Mutating an antibody Fv against a DUF559 domain-containing protein

Target, a DUF559 domain-containing protein (residues unprefixed): MPPHFEIYRRAAGMRRSLTPPEARLWACLKAGGLEGLKFRRQHPIGPYILDFYCPAARLAVEVDGAAHDDPEQIAHDERRTRWLATQSVEVLWVRATDVRDHLDGVLASILRHATGR

Starting Fv (heavy chain H:, light chain L:, each numbered sequentially): VH: QVQLVQSGAEVKKPGASVKVSCKASGYISPRGYAHWVRQAPGQGLEWMGYINPYSGMTKYNEKFKGKATMTSDTSASTAYMELSSLRSDDTAVYYCAREEYPFNNLMAYWGQGTTVTVSS VL: DIVMTQSPSTLSASVGDRVTITCKASQSISFLLAWYQQKPGKAPKLLISDAKTLQSGVPSRFSGSGSGTEFTLTISSLQPDDFATYFCQQQYSLPYTFGQGTKLEIK

Structure prediction before any mutation:
């Protein structure tokens, strides 16, 4: 198995099973539901899979509610985010608690970074 | 309680460069964006750009591309903006502004401002 | 660039007055508008985000409304601390442009 295949398989497995906050956010993003922005779920790019990706804005949205988090997961997320920046892909982090309790503010944050390109 | 403390006032000659710093006094998430805003004497506010300190990704107002370079040092909780090839019309107060985390308070925390004076 | 036009440019009022400041965008910005207060020699202070969301620590006499192209900031009962310059900012499209400001003065 190629060295990067295990990371790719792990990410794919996690991304197919949306957490409750991720499912709540996807319900707003799917089918152009947020001001016509076209988001894809589980978008592959390089060795990674992005949960929510808007190609027109080159914007990935990540729900930060991953537990706190062993150091290895933190390091992986940092490497992933920096690699995506080298591909001109912006990663916007939103808190899971904000998706749960303040969804309008999360959608505003997404709009601010997705529009006006 | 987060406070943003900017570097002190600078007096420069045309053609010089200046690097303004903006340090957070408390914890601020590197996922929160840092913005830079200019205010020329007696004028309104101009948004210059933002940097995502976590990824290093930047977005600039086209007016300031090539003039301003934004960087960050997350280990020092400090954002920087360098202005190059200074001209007299670059004389202004330069503010940093930050959000703790991406949410509906985009520029909730402001530094005190750094006065840059460019004179021959 | 989206042009933000504030009116009036200067407003004279007395303590206790109800004050309304208007901000108009050259195109729709949805609800992505912020209001700031700036006193002489000080940095701007965020009052309202997303047209109507009051920031923590901001007095409830401040309120915002509007969507699309027209927005208002209202101070229901003016206090001495409220004499300042007010700016709106659109956050819909880069660059995130500010209005030219409204100076609120003591009458």

Every structure and binding outcome here is predicted by computation, and none is measured.

1. H:L106 rests against target R112, and L:L32 against A108, L111 and R112. Is H:L106I + L:L32Q a stronger or weaker binder than its parent, the starting Fv? Prediction: Weaker, so the parent stays. H:I106 still meets R112, but L:Q32 keeps only L111, and H:Y50 loses its hydrogen bond to E90. Polar glutamine probably covers this largely nonpolar helical patch less well than leucine.

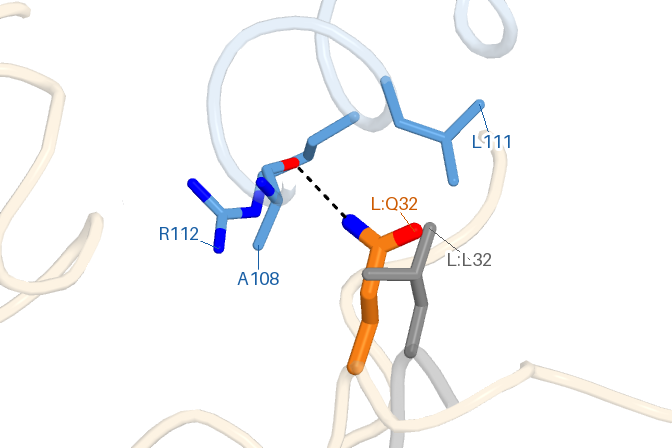
L:L32Q, with the old side chain gray, the new one orange, and target A108, L111 and R112 blue. Throughout, dashed lines are the polar contacts of just the one model drawn; the text follows the consensus of the predictions, so the two can differ.

2. H:Y33 hydrogen-bonds to E90 and lies against H113, while L:F31 covers A108 and L111. Is H:Y33R + L:F31L a help, a hindrance or neither for binding? Prediction: A help, and this variant becomes the parent. H:R33 hydrogen-bonds to H113, whereas L:L31 only grazes A108. Since the leucine gives up packing, arginine is the likelier contributor, perhaps because its charge suits nearby E90.

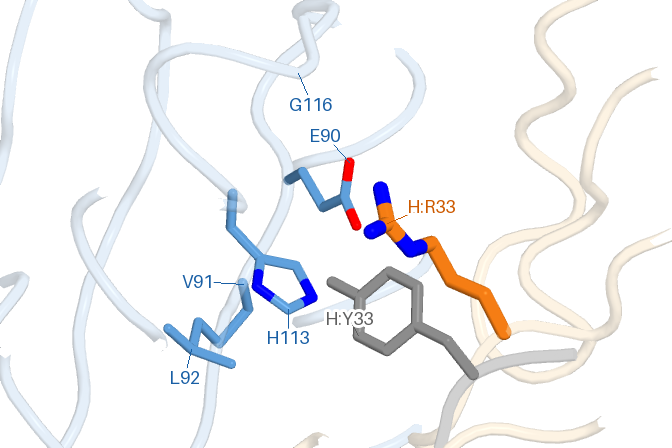
H:Y33R with target E90, L92 and H113.

3. H:N105 just reaches R112, and L:L31 has little contact with A108. For binding, is H:N105Y + L:L31Y an upgrade or a downgrade? Prediction: An upgrade, and both mutations carry forward. L:Y31 packs against A108 and L111, while H:Y105 remains peripheral. New hydrogen bonds link H:E99 to H113 and H:N104 to the W93 backbone. Either the restored aromatic cover or a better-seated heavy-chain loop could be responsible.

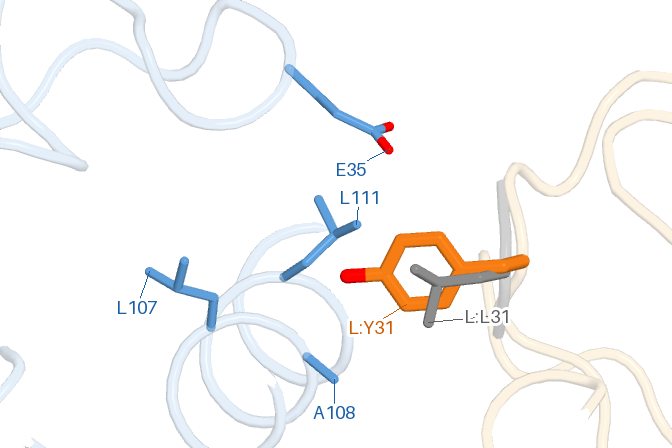
L:L31Y with target E35, L107, A108 and L111.

4. L:Q91 leans on R112, and L:S93 brushes T115. What would you expect L:Q91E + L:S93R to do to binding, if anything? Prediction: Probably strengthen it, making this the new parent. L:E91 still leans on R112, and L:R93 only skims T115 and G116. These contacts do not explain the gain, though glutamate may benefit from the positive charge of R112.

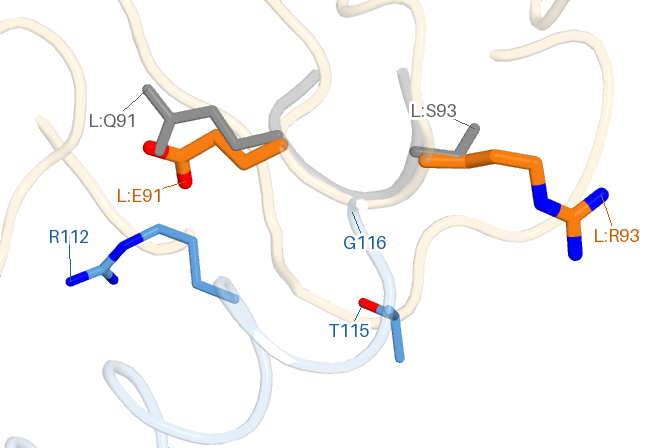
L:Q91E + L:S93R with target R112, T115 and G116.

5. H:P102 sits against R95 and D98. L:Y92 packs against T115, and its backbone hydrogen-bonds to T115 and G116. If only variants that improve binding are worth keeping, does H:P102E + L:Y92L qualify? Prediction: It does not; binding is about flat, and the parent stays. H:E102 forms a salt bridge with R95 but lies near the like charge of D98. L:L92 makes only glancing contacts, and H:Y101 loses D64 and W93. The gains and costs plausibly cancel.

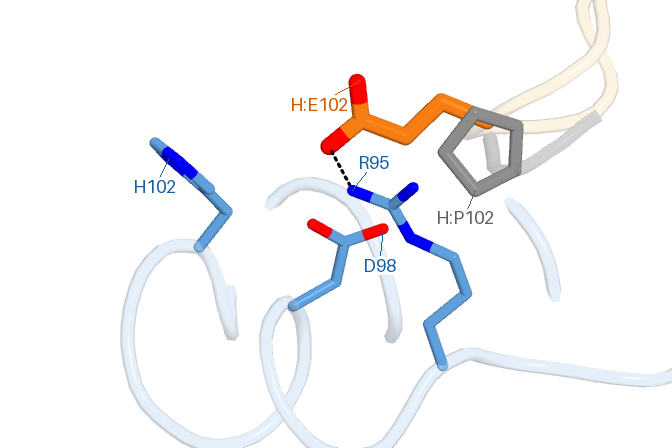
H:P102E with target R95, D98 and H102.

6. H:S55 touches T81, and L:Y31 covers A108 and L111. What happens to affinity with H:S55D + L:Y31F? Prediction: Affinity falls, and neither mutation is kept. H:D55 adds contact with A85 and L:F31 keeps the same partners, so packing at these sites does not explain the drop. Placing a charge against an uncharged patch may be costly, or the tyrosine hydroxyl may matter.

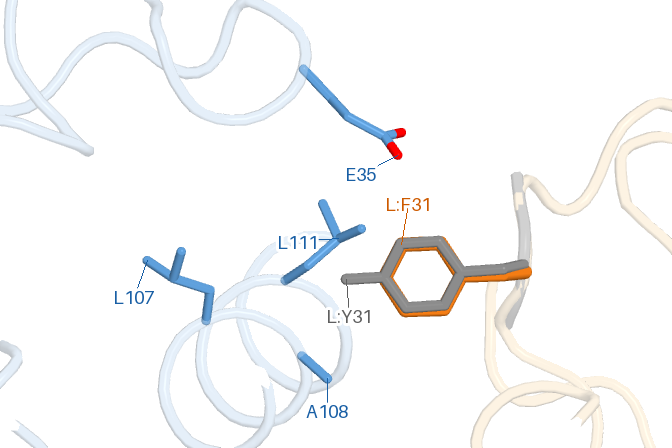
L:Y31F with target E35, L107, A108 and L111.

7. H:Y54 spans D77, E78, T81 and W93. H:N104 touches L92 and hydrogen-bonds to W93, S109 and R112. Is H:Y54E + H:N104A a stronger or weaker binder than the parent? Prediction: Neither; it is about on par, and the parent stays. H:E54 retains T81 and hydrogen-bonds to W93, while H:A104 keeps only its backbone bond to R112. H:N52 gains a hydrogen bond to E90. The new bonds may offset the losses, and neither original side chain appears essential.

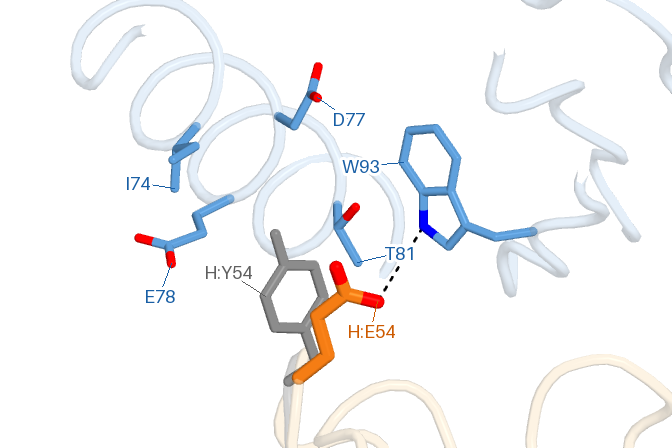
H:Y54E with target D77, E78, T81 and W93.

8. H:Y50 packs against and hydrogen-bonds to E90, while L:D50 forms a salt bridge with R112. What is your verdict on H:Y50G + L:D50E: help, hindrance or neither? Prediction: A hindrance to binding, so it is dropped. H:G50 has no lasting target contact, whereas L:E50 preserves the bridge and reaches A108. Removing the tyrosine is the likelier cost, despite a new salt bridge from H:K59 to E90.

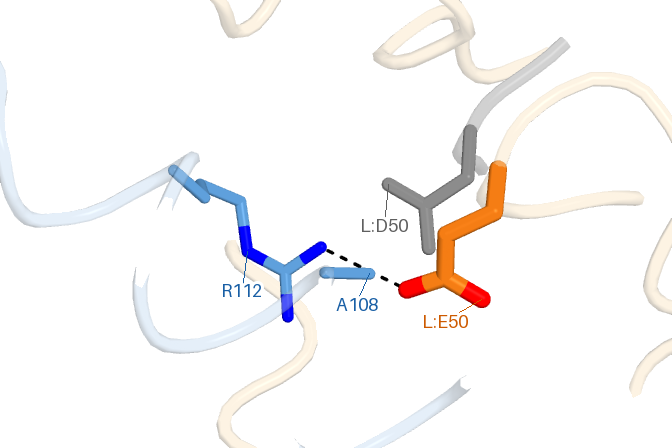
L:D50E with target A108 and R112.

9. H:P102 contacts R95 and D98, and L:R93 skims T115 and G116. Is H:P102K + L:R93Q an upgrade or a downgrade for binding? Prediction: Neither; it is a sideways move that leaves the parent in place. H:K102 makes a salt bridge with D98 and a hydrogen bond to target H102, while L:Q93 hardly meets T115. H:Y101 again loses D64 and W93, suggesting that proline helps position its neighbor and that the new bonds merely compensate.

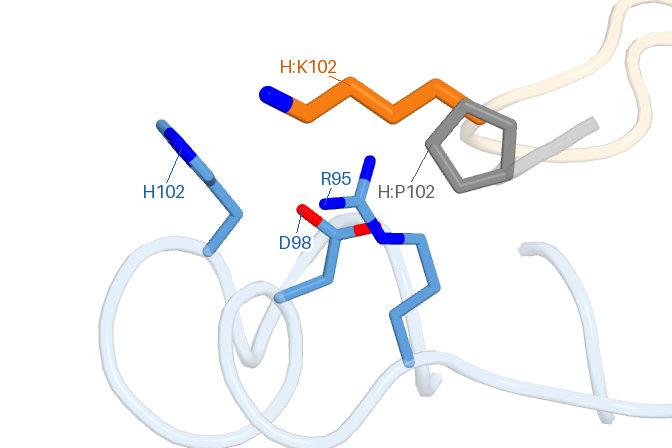
H:P102K with target R95, D98 and H102.

10. H:R31 forms salt bridges with D64 and D77 and rests on W93, while L:R93 lightly touches T115 and G116. What, if anything, should H:R31G + L:R93L do to binding? Prediction: Probably weaken it greatly, so the parent stays. Neither new residue holds a steady contact, and the Fv shifts on the target. Because L:R93 touched so little and its exchange for glutamine was tolerated, losing the H:R31 bridges is the likely cause.

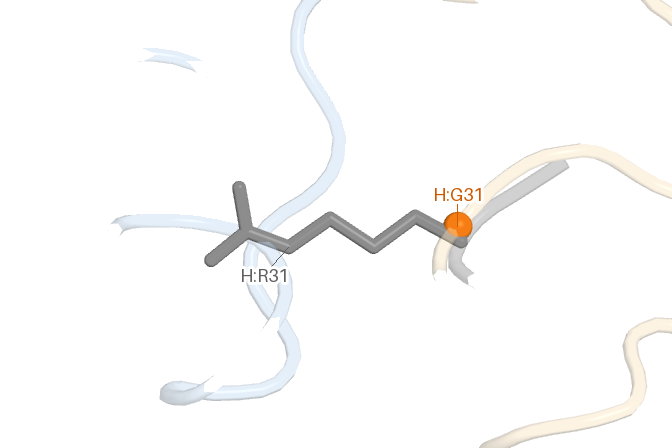
H:R31G, with the parent overlaid on the new pose and no target residue near enough to draw.

11. H:E99 hydrogen-bonds to H113. L:Y92 lies against T115 and makes backbone bonds to T115 and G116. On a budget reserved for improved binders, does H:E99N + L:Y92S qualify? Prediction: It does not; binding goes down sharply. H:N99 scarcely reaches H113, L:S92 keeps only the backbone bond to T115, and H:Y50 lets go of E90. Variant 5 tolerated losing the L:Y92 contacts, which points toward H:E99N, although serine may be a poorer substitute than leucine.

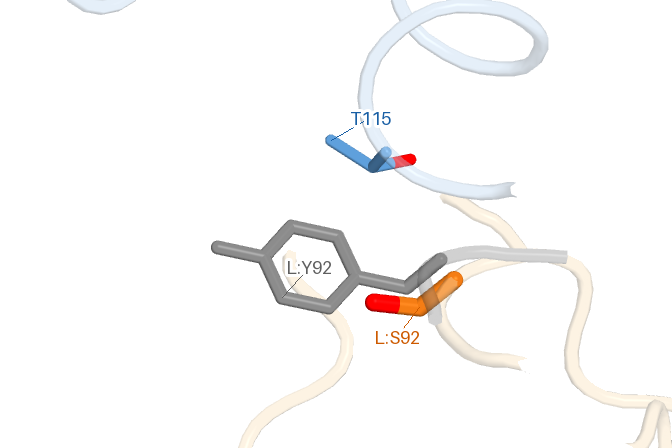
L:Y92S with target T115.

12. H:F103 nestles against target D98, H102 and G105, with its backbone bonded to S109 and R112. H:L106 also touches R112. What happens to affinity when H:F103W + H:L106Y is introduced? Prediction: Affinity falls, and the parent is retained. Both new rings keep the old packing partners, but H:W103 lacks the backbone bonds, and H:N104 loses L92 and W93. The extra bulk probably nudges the loop out of its hydrogen-bonding position.

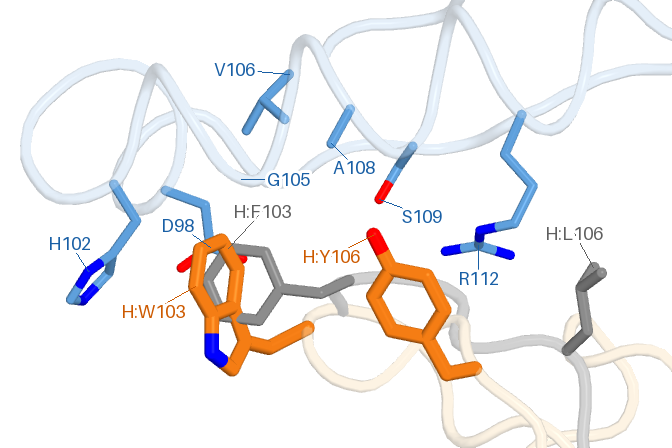
H:F103W + H:L106Y with target D98, H102, G105, S109 and R112.

13. H:R31 pairs with D64 and D77 beside W93, and H:P102 meets R95 and D98. Does H:R31I + H:P102W bind more strongly or more weakly than the parent? Prediction: Far more weakly, so it is discarded. H:W102 packs along W93, V94 and R95, but H:I31 makes no sustained contact. As with glycine, the likely problem is that isoleucine offers the aspartates no countercharge.

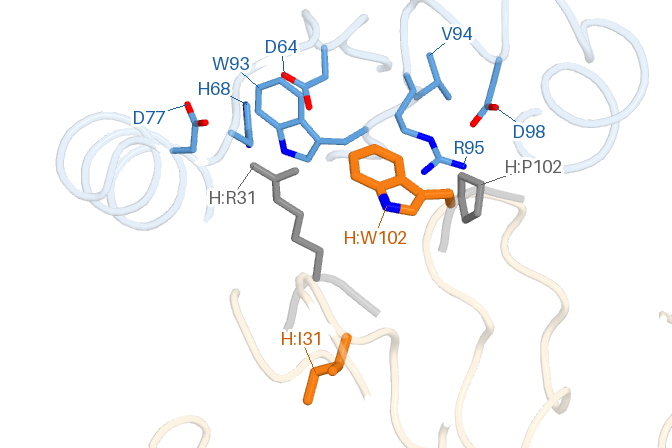
H:R31I + H:P102W with target D64, D77, W93, V94 and R95.

14. H:Y50 hydrogen-bonds to E90, and H:P102 rests on R95 and D98. Would H:Y50H + H:P102L help binding, hinder it or do neither? Prediction: Hinder it, and the parent stays. H:H50 no longer engages the target, H:L102 only brushes D98, and H:Y101 once more loses D64 and W93. Histidine may be too short to reach E90, while leucine lacks proline's backbone constraint.

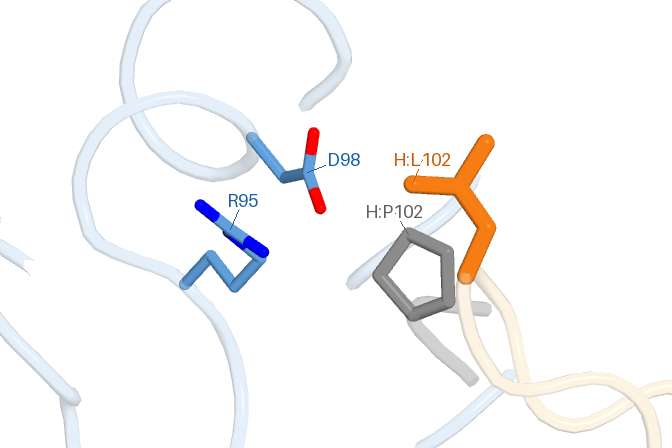
H:P102L with target R95 and D98.

15. H:Y101 hydrogen-bonds to D64 and lies on W93 and R95, while H:F103 covers target D98, H102 and G105. Is H:Y101N + H:F103Q an upgrade or a downgrade for binding? Prediction: A downgrade, and it is not kept. H:N101 merely grazes R95 and D98, and H:Q103 hardly reaches target H102. The smaller amides probably cannot replace the broad packing of the rings, though the cost of each cannot be separated.

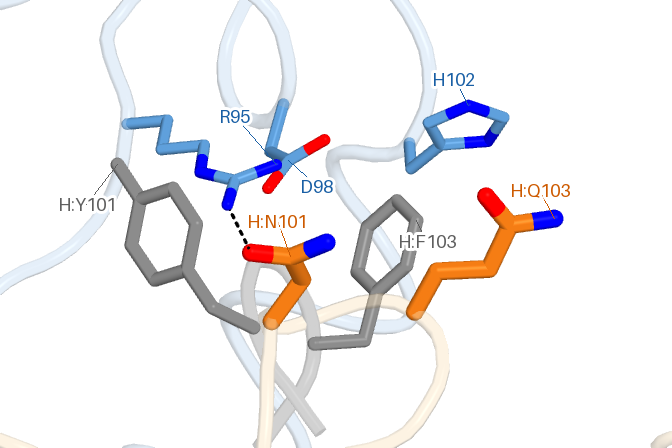
H:Y101N + H:F103Q with target R95, D98 and H102, the parent overlaid on the new pose.

The best design is variant 4, which is predicted to bind far better than the start and has a confidently modelled interface. It carries H:Y33R + H:N105Y + L:F31Y + L:Q91E + L:S93R.

Final sequence: VH: QVQLVQSGAEVKKPGASVKVSCKASGYISPRGRAHWVRQAPGQGLEWMGYINPYSGMTKYNEKFKGKATMTSDTSASTAYMELSSLRSDDTAVYYCAREEYPFNYLMAYWGQGTTVTVSS VL: DIVMTQSPSTLSASVGDRVTITCKASQSISYLLAWYQQKPGKAPKLLISDAKTLQSGVPSRFSGSGSGTEFTLTISSLQPDDFATYFCQQEYRLPYTFGQGTKLEIK

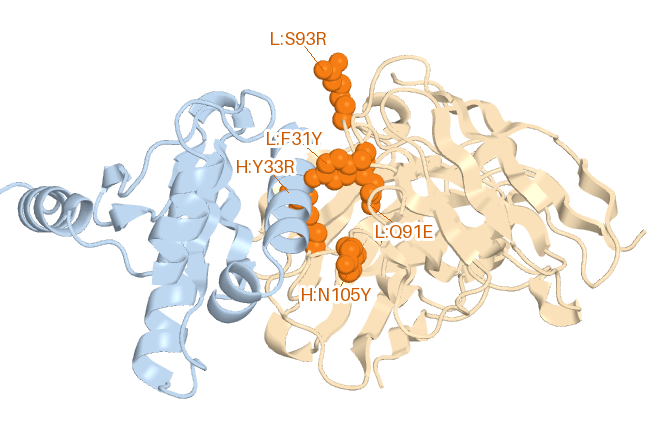
The final complex, with the target pale blue, the binder pale orange and side chains that differ from the start as orange spheres.

Because the mutations came in pairs, what this target wants at each position is an inference. The predictions most clearly favor arginine at H:31, facing D64 and D77, and probably glutamate at H:99, facing H113. They favor meeting E90 with tyrosine at H:50 and arginine at H:33, which forms a salt bridge to it in the final model. Around R112 they favor the acidic L:D50 and L:E91, with leucines at L:32 and H:106.

For packing, the predictions favor tyrosine at L:31 over A108 and L111, and the rings of H:Y101 and H:F103 on either side of H:P102. They disfavor removing the charge at H:31 or H:99, shortening H:Y50, replacing packing residues with polar amides, and enlarging H:F103 and H:L106 together. H:54, H:104 and L:93 appear more tolerant. A new salt bridge from H:102 brings no net predicted gain in the pairs tried, so any added contact should be weighed against those it disturbs.